The target is a VapC family toxin from a type II toxin-antitoxin system.

Target sequence: MIGLDTNVVVRYLVQDDPRQSPIASALIEDLTEADPGYLSLVTVVEVYWVLRRAYKVPGARCVEVLNGLLDARELRVERDEVVRSALAECRSGVDFADAVIAELGRAAGCQRTETFDRRAARHHAMHLIDEGAAAPNRPEPAATSSTSSEKTGLASTTAPVHTRTSG

Starting minibinder: MSENGLQDMPPVTSDPEEIKRRTLRIYAYAKENEMPLKSEIVFYRRAIRHMEKYVKDEELIRRLKEELERVERRYAESQ

This is the structural model for those sequences.
């Protein structure tokens, strides 16, 4: 059983690198049910984000692709029951990463997962924090700028990390 | 060659023109550069399946099948 890094899976799925994509495809095609490839939960989430942000793949298409990976007998996915449940929740408008967070929380025995995000709160295990029950007299100066700085720190596809997994 | 369900994975894009563009880019690279014969075979097989399912470009399919036969013959001779 061999592990597959995010970049290998992306090269295989996207077929956009003339050199690496055929190599990734040949490696993946050699997998069998008896000698499968392994996808960690981190890798699955990273593949989702790379497809969404770098390749602008619509969310519904990402769900189809990830379901295809889960259905492959030649792949072993960490916590595949969590991933399947998370993908099912995407049909109701919950984002895949939020659904994974909620499903992992349930599996750990959490009563609920707290969120500020109304979309995430569509997941049955998430609870939208009530910001309006207490007097909203506090200014909100520090929290509003952090989302912009994330964009400057995480250029989405600038690192096809072909060398990071050689450890 | 192993047979697995991963070879039937849908492309990440549903746009036939984008599927074709990516296929032609790799095809052009394979014509200009040496690549491992097994990788080239896998590419042609996958490209043919995608063309037949999603693009329906009969001329490109015919050319890809000709290339596949040529590379498969070379691979068999190298074994």
């Amino acid at each position: 059983m061999i592990g597959l890094d995010t970049n290998v899976v992306v090269r295989y799925l996207v077929q956009d690198d003339p050199r690496q994509s055929p190599i990734a495809s040949a490696l993946i095609e050699d997998l069998t049910e008896a000698d499968p490839g392994y996808l960690s939960l981190v890798t699955v989430v990273e593949v989702y984000w790379v497809l969404r942000r770098a390749y602008k793949v619509p969310g519904a298409r990402c769900v189809e692709v990830l379901n295809g990976l889960l259905d492959a007998r030649e792949l072993r996915v960490e916590r595949d029951e969590v991933v399947r449940s998370a993908l099912a929740e995407c049909r109701s408008g919950v984002d895949f990463a939020d659904a994974v967070i909620a499903e992992l929380g349930r599996a750990a025995g959490c009563q609920r997962t707290e969120t500020f995000d109304r979309r995430a709160a569509r997941h049955h295990a998430m609870h939208l924090i009530d910001e309006g029950a207490a007097a909203p007299n506090r200014p909100e100066p520090a929290a509003t700028s952090s989302t912009s700085s994330e964009k400057t720190g995480l250029a989405s596809t600038t690192a096809p990390v072909h060398t990071r997994t050689s450890g | 060659m192993s047979e697995n369900g991963l070879q039937d994975m849908p492309p990440v894009t549903s746009d036939p023109e984008e599927i074709k563009r990516r296929t032609l880019r790799i095809y052009a690279y394979a014509k200009e550069n040496e690549m491992p014969l097994k990788s080239e075979i896998v590419f042609y097989r996958r490209a043919i399946r995608h063309m037949e399912k999603y693009v329906k470009d009969e001329e490109l399919i015919r050319r890809l099948k000709e290339e596949l036969e040529r590379v498969e013959r070379r691979y068999a001779e190298s074994q």

All the structures and outcomes that follow are computed predictions, and none has been measured at the bench.

## Variant 1: Ser39→Val

With Ser39→Val in the binder's second helix, the design is more likely to bind, by the model. Serine rests against the target's Pro22 alone, whereas valine also reaches Ile23 and Ala26 on the same target helix. A branched hydrocarbon probably suits this nonpolar patch better than a hydroxyl, enough to outweigh the loss of binder Asn4's hydrogen bonds to the backbone of target Glu29 and Leu31, and a looser contact at binder Phe43. This variant becomes the incumbent.

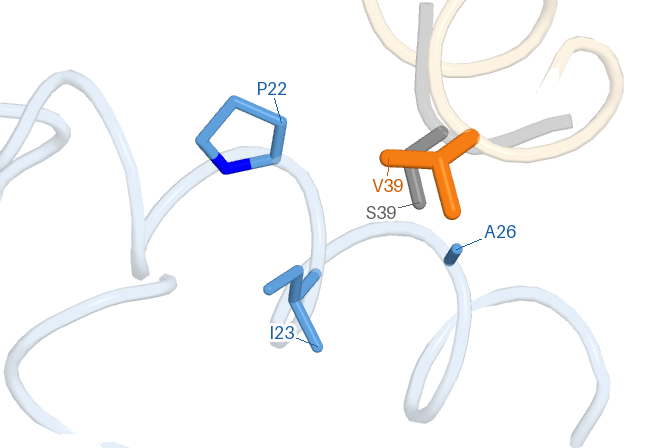
Ser39→Val beside target Pro22, Ile23 and Ala26, with the old side chain gray, the new one orange and the target's residues blue. These views use one predicted model apiece and draw its polar contacts as dashes; a bond that most other predictions lack is treated as absent in the text.

## Variant 2: Arg22→Glu

Arg22→Glu, in the binder's first helix, is expected to hurt. The arginine donates a hydrogen bond to the backbone of target Val14. Glutamate cannot act as that donor and instead lies against target Asp16, another acid. The lost bond and the reversed charge are both plausible causes, and Arg22 stays.

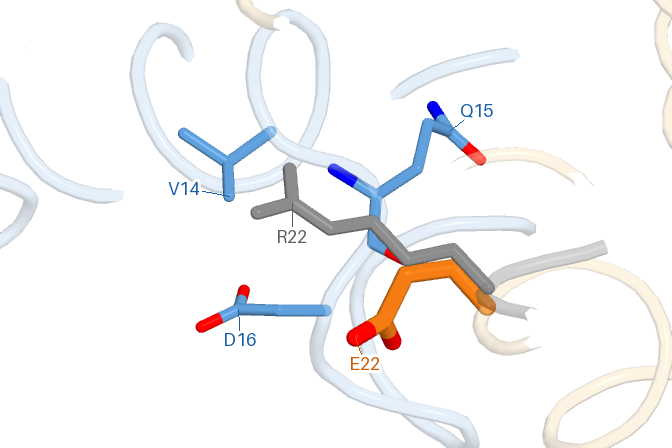
Arg22→Glu with target Val14, Gln15 and Asp16.

## Variant 3: Phe43→His

Computed binding is essentially unchanged by Phe43→His in the second helix. Phenylalanine only grazes target Pro22, and histidine is similarly remote from Pro22 and Gln15. Some hydrogen bonds come and go elsewhere, but neither ring appears to bear much load at the interface. The incumbent keeps Phe43.

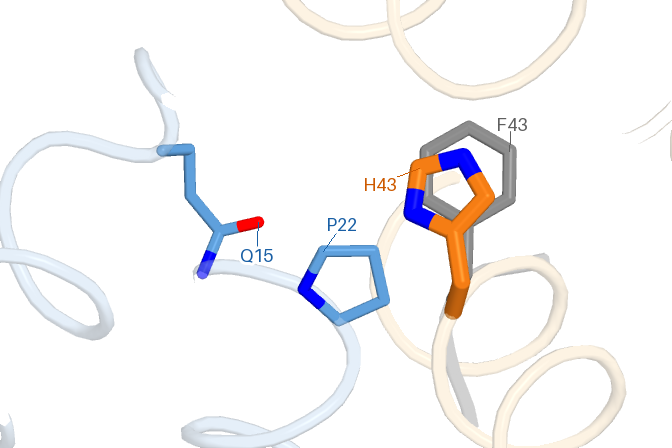
Phe43→His near target Gln15 and Pro22.

## Variant 4: Val39→Ser/Tyr44→Leu

The second-helix pair Val39→Ser/Tyr44→Leu underperforms badly in silico. Going back to serine gives up target Ile23 and Ala26 and leaves only Pro22, consistent with the first variant. Binder position 44 has no stable contact with the target as either tyrosine or leucine, though the change could affect the binder's own fold. We cannot apportion the drop between the two, and neither is kept.

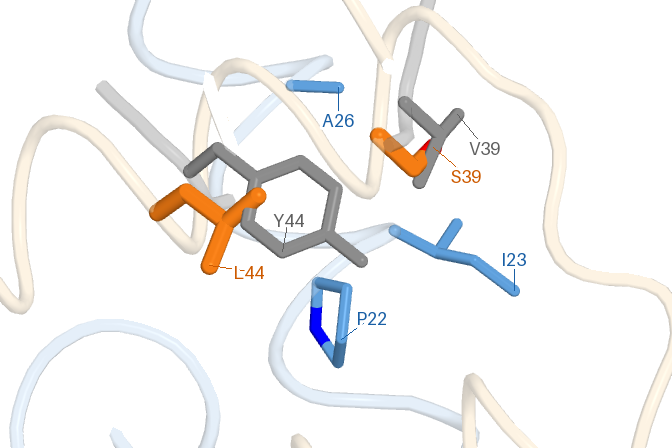
Val39→Ser/Tyr44→Leu, with target Pro22, Ile23 and Ala26 drawn.

## Variant 5: Tyr29→Val

Tyr29→Val, on the first helix, sends computed binding down. The tyrosine lies across Pro18 and Arg19 in a target loop, while the shorter valine reaches only Pro18. An aromatic ring offers a broad face to both proline and arginine, which valine probably cannot replace. The incumbent stands.

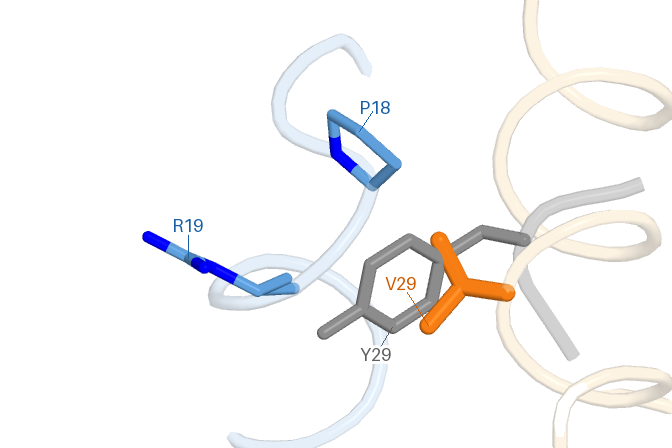
Tyr29→Val against target Pro18 and Arg19.

## Variant 6: Tyr29→Arg

Tyr29→Arg leaves the design less likely to bind, by the model. Arginine is long enough to touch both target Pro18 and Arg19, but it brings a positive charge close to the latter, and the salt bridge between binder Lys38 and target Asp30 also disappears. Taken with the valine result, this suggests the site needs reach without charge repulsion. Tyr29 remains.

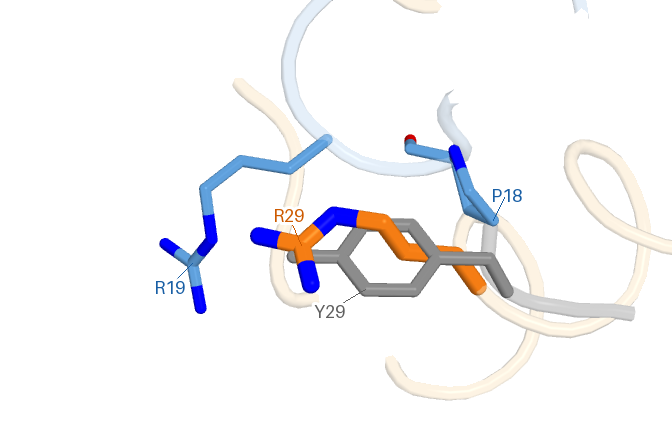
Tyr29→Arg alongside target Pro18 and Arg19.

## Variant 7: Ile26→His

For Ile26→His in the first helix, the prediction is a steep fall in binding. Isoleucine sits against target Gln15 and Pro22. Histidine hydrogen bonds to the backbone of Gln15 and contacts target Asp17 and Pro18, but leaves Pro22. Binder Met35 loses Pro22 as well, and binder Val42 loses target Glu29. The polar ring seems to unsettle the surrounding packing by more than its hydrogen bond repays, and the change is dropped.

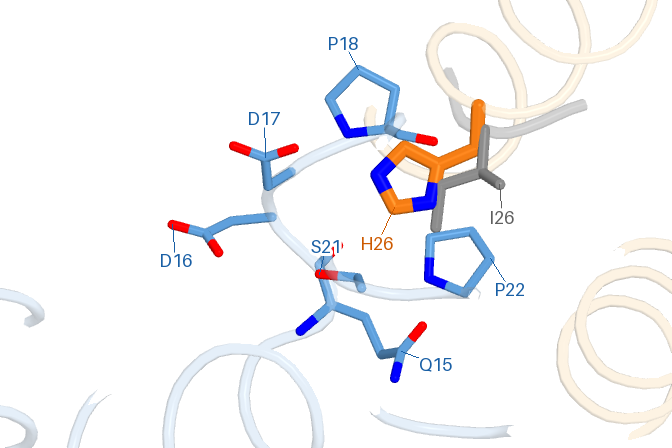
Ile26→His among target Gln15, Asp16, Asp17, Pro18, Ser21 and Pro22.

## Variant 8: Leu6→Lys/Pro10→Leu

Leu6→Lys/Pro10→Leu, both in the binder's N-terminal loop, underperforms the incumbent in silico. Leu6 nestles among target Ile28, Ala72, Glu74 and Leu75, with its backbone hydrogen bonded to target Tyr12. Lysine keeps Glu74 but otherwise turns to target Glu29 and Leu31, bonding to their backbone. At position 10, proline's faint contact with target Arg61 and Val65 gives way to leucine against Glu64, and binder Met9 trades target Val65 for Tyr12.

Vacating a largely hydrophobic site is a likely cost, but removing a proline also loosens the loop, and the effects are not separated. Both changes are discarded.

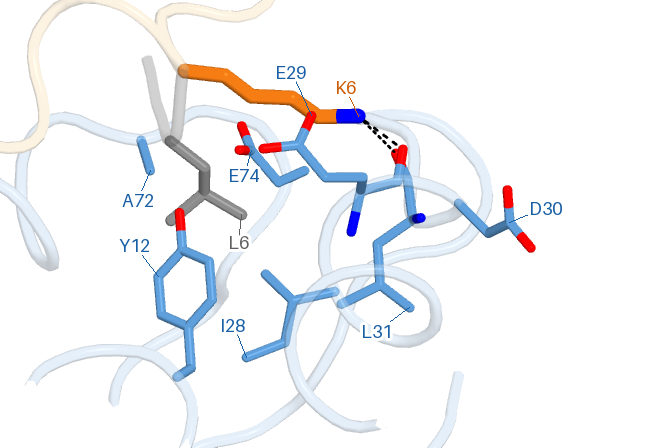
Leu6→Lys with target Tyr12, Ile28, Glu29, Asp30, Leu31, Ala72 and Glu74.

## Variant 9: Arg46→Glu

Computed binding drops sharply with Arg46→Glu in the second helix. In the incumbent, the arginine lies along target Tyr12 and Gln15. With glutamate, the model cannot place the binder reliably, so there are no new contacts to read. Target Glu29 is nearby, making repulsion between acids a reasonable guess. Arg46 is retained.

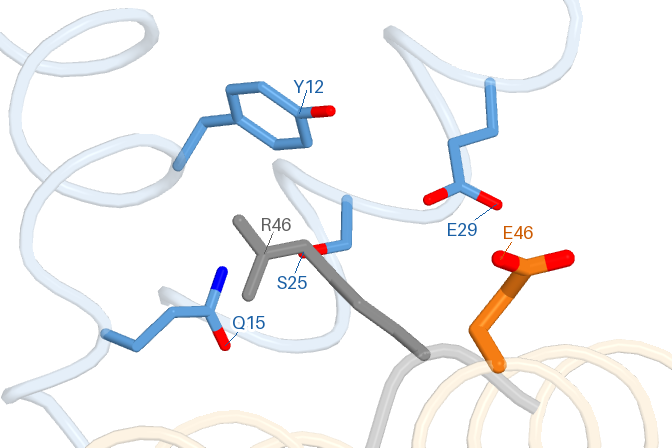
Arg46→Glu laid onto the earlier design's pose, with target Tyr12, Gln15, Ser25 and Glu29.

## Variant 10: Val12→Tyr/Arg46→His

Val12→Tyr/Arg46→His makes the design far less likely to bind, by the model. The changes replace a loop valine that rests on target Leu13 and Val14, and the arginine along target Tyr12 and Gln15. No dependable arrangement of the complex emerges. Tyrosine may be too bulky for its site, and histidine lacks arginine's length and reliable charge, but either could be responsible. The incumbent is unchanged.

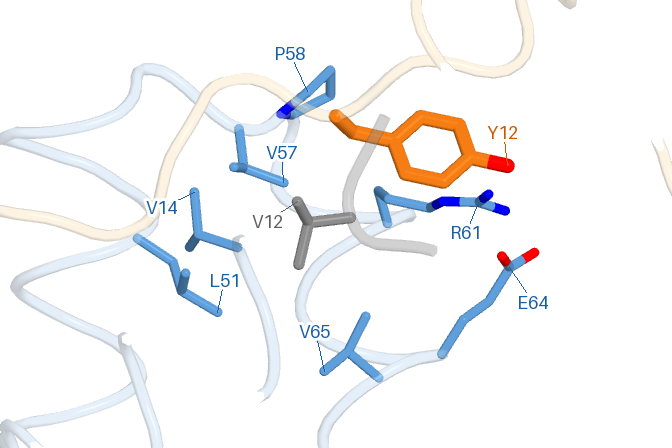
Val12→Tyr laid onto the earlier design's pose, with target Val14, Leu51, Val57, Pro58, Arg61, Glu64 and Val65.

## Variant 11: Tyr29→Trp/Arg49→Met

Tyr29→Trp/Arg49→Met, one change in each interface helix, is expected to hurt a great deal. Tryptophan puts a larger ring where tyrosine covers target Pro18 and Arg19, and neutral methionine cannot preserve Arg49's salt bridge to target Glu29. The binder's position becomes too uncertain to interpret, so this does not establish that tryptophan alone is harmful. Neither change goes forward.

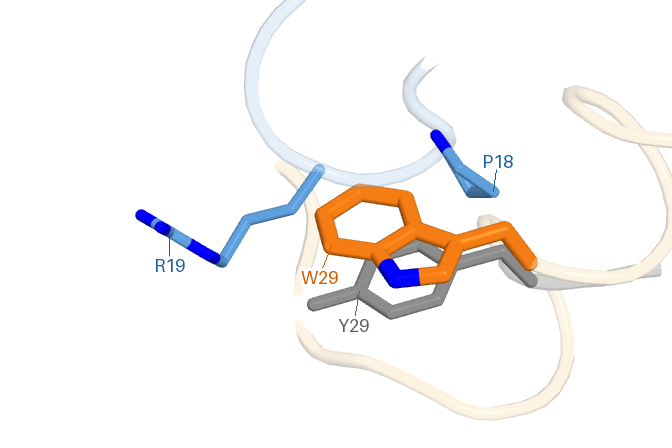
Tyr29→Trp laid onto the earlier design's pose, beside target Pro18 and Arg19.

## Variant 12: Ile26→Val

Trimming the binder side chain with Ile26→Val lowers computed binding. Valine keeps target Pro22 and picks up Pro18, but no longer reaches Gln15. Histidine kept Gln15 and lost Pro22, so isoleucine's advantage may be that it spans both with a nonpolar side chain. Ile26 stays.

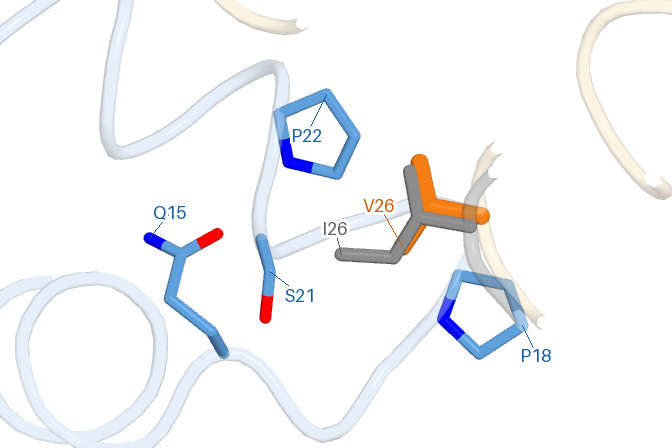
Ile26→Val with target Gln15, Pro18, Ser21 and Pro22.

## Variant 13: Pro11→Lys

Pro11→Lys, in the N-terminal loop, performs about as well as the incumbent in silico. Proline's backbone hydrogen bond to target Arg61 is lost, and lysine only brushes Arg61 and Val65. Meanwhile, binder Met9 gains target Leu13 and binder Arg46 forms a salt bridge with target Glu29, which may compensate. With no net benefit, Pro11 is kept.

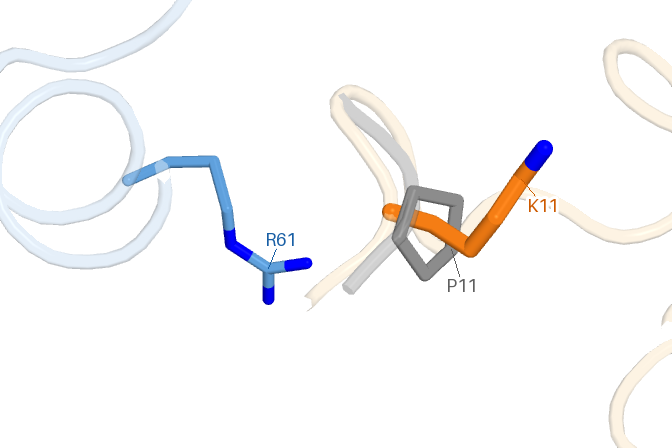
Pro11→Lys next to target Arg61.

## Variant 14: Val12→Ile/His50→Trp

Computed binding goes up with Val12→Ile/His50→Trp. In the loop, isoleucine keeps valine's contacts with target Leu13 and Val14, extends to Leu51, Val57 and Val65, and makes a backbone hydrogen bond to Arg61. In the second helix, tryptophan reaches target Gln15, where histidine had no lasting contact. Binder Gln7 also settles against target Glu29, binder Met9 gains target Tyr12, and binder Arg46 pairs with Glu29.

An extra methylene plausibly fills the hydrophobic pocket better, and the larger ring adds contact surface, but the credit belongs to the pair because neither is tested alone. Both changes enter the new incumbent.

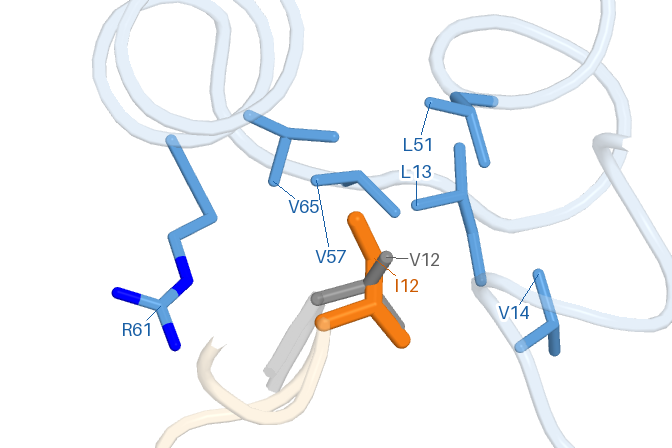
Val12→Ile among target Leu13, Val14, Leu51, Val57, Arg61 and Val65.

## Variant 15: Arg46→Thr

Against the updated incumbent, Arg46→Thr is expected to hurt. Arginine now lies on target Tyr12 and forms a salt bridge with target Glu29, whereas the short, neutral threonine scarcely reaches Glu29. The binder's loop suffers too: Gln7 and Met9 lose target Glu29 and Tyr12 respectively, and Ile12 loses its bond to target Arg61. Arginine's length and charge both seem useful, and it stays.

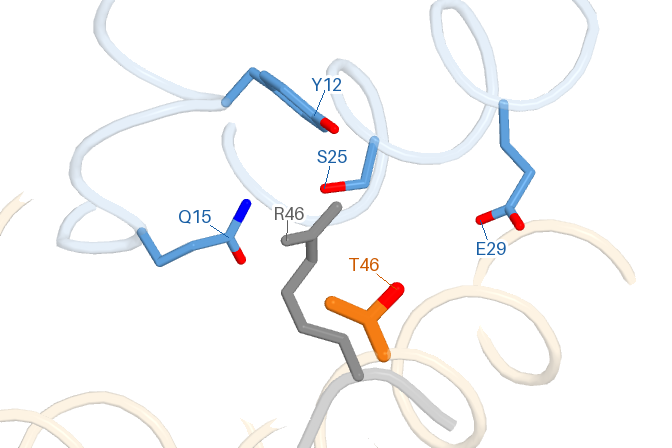
Arg46→Thr with target Tyr12, Gln15, Ser25 and Glu29.

## Variant 16: Phe43→Met/Arg46→Glu

Phe43→Met/Arg46→Glu underperforms in silico by a wide margin. Methionine makes firmer contact with target Pro22 than phenylalanine does, but glutamate replaces the salt bridge with a negative charge close to target Glu29. Binder Leu6 and Met9 lose their contacts with target Tyr12, and binder Ile26 slips from target Pro22 to Pro18. Since Arg46→Glu alone is very damaging in variant 9, it is the probable cause, and methionine's own effect remains unknown. Neither is adopted.

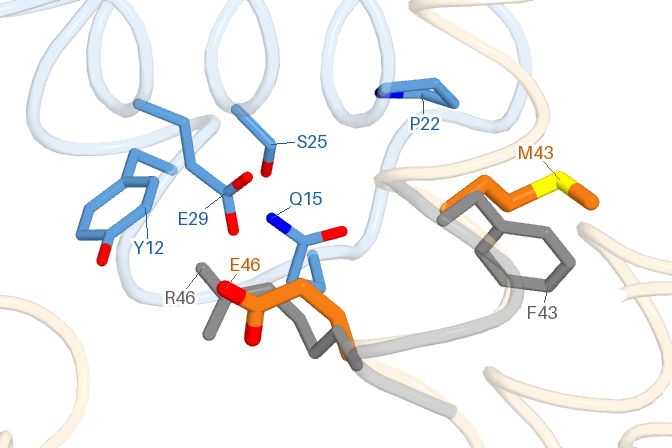
Phe43→Met/Arg46→Glu with target Tyr12, Gln15, Pro22, Ser25 and Glu29.

## The resulting design

The best design is variant 14, carrying Val12→Ile/Ser39→Val/His50→Trp. The model places it on the target with confidence and rates it far more likely to bind than the starting minibinder.

Final sequence: MSENGLQDMPPITSDPEEIKRRTLRIYAYAKENEMPLKVEIVFYRRAIRWMEKYVKDEELIRRLKEELERVERRYAESQ

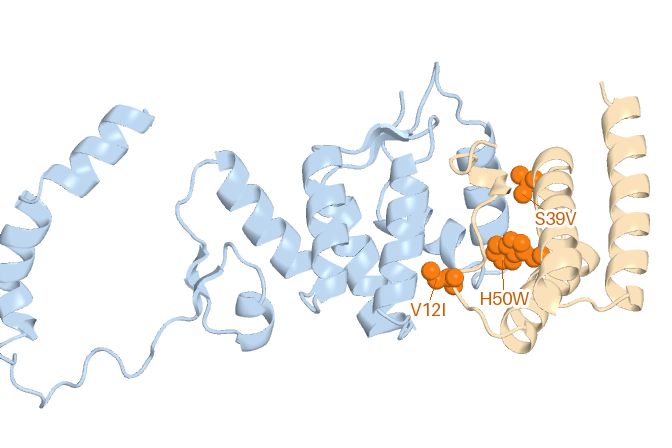
The whole final complex, with the target pale blue, the binder pale orange and the side chains that differ from the start as orange spheres.

## What this target wants

The predictions favor closely fitted nonpolar side chains, supported by well-placed arginines. In the binder's loop, Leu6 occupies the site formed by target Ile28, Ala72 and Leu75, Met9 covers target Val65, Gly68 and Leu69, and Ile12 fills the pocket between target Leu13, Val14, Leu51, Val57 and Val65. On the helices, the model prefers valine at 39 against target Pro22, Ile23 and Ala26, isoleucine at 26 spanning target Gln15 and Pro22, and tyrosine at 29 over target Pro18 and Arg19. Trp50 against target Gln15 is favored in combination with Ile12.

The predictions also favor arginine at binder position 22, to bond with the backbone of target Val14, and especially at 46, between target Tyr12 and Glu29. Binder Arg49 and Lys38 form salt bridges to target Glu29 and Asp30, though neither is tested alone. Positions 11 and 43 look more forgiving.

By the model, the things to avoid are acids at binder positions 22 and 46, a positive charge at 29, shorter side chains at 26, 29 and 46, and polar replacements at 26 and 39, even when one offers a new hydrogen bond.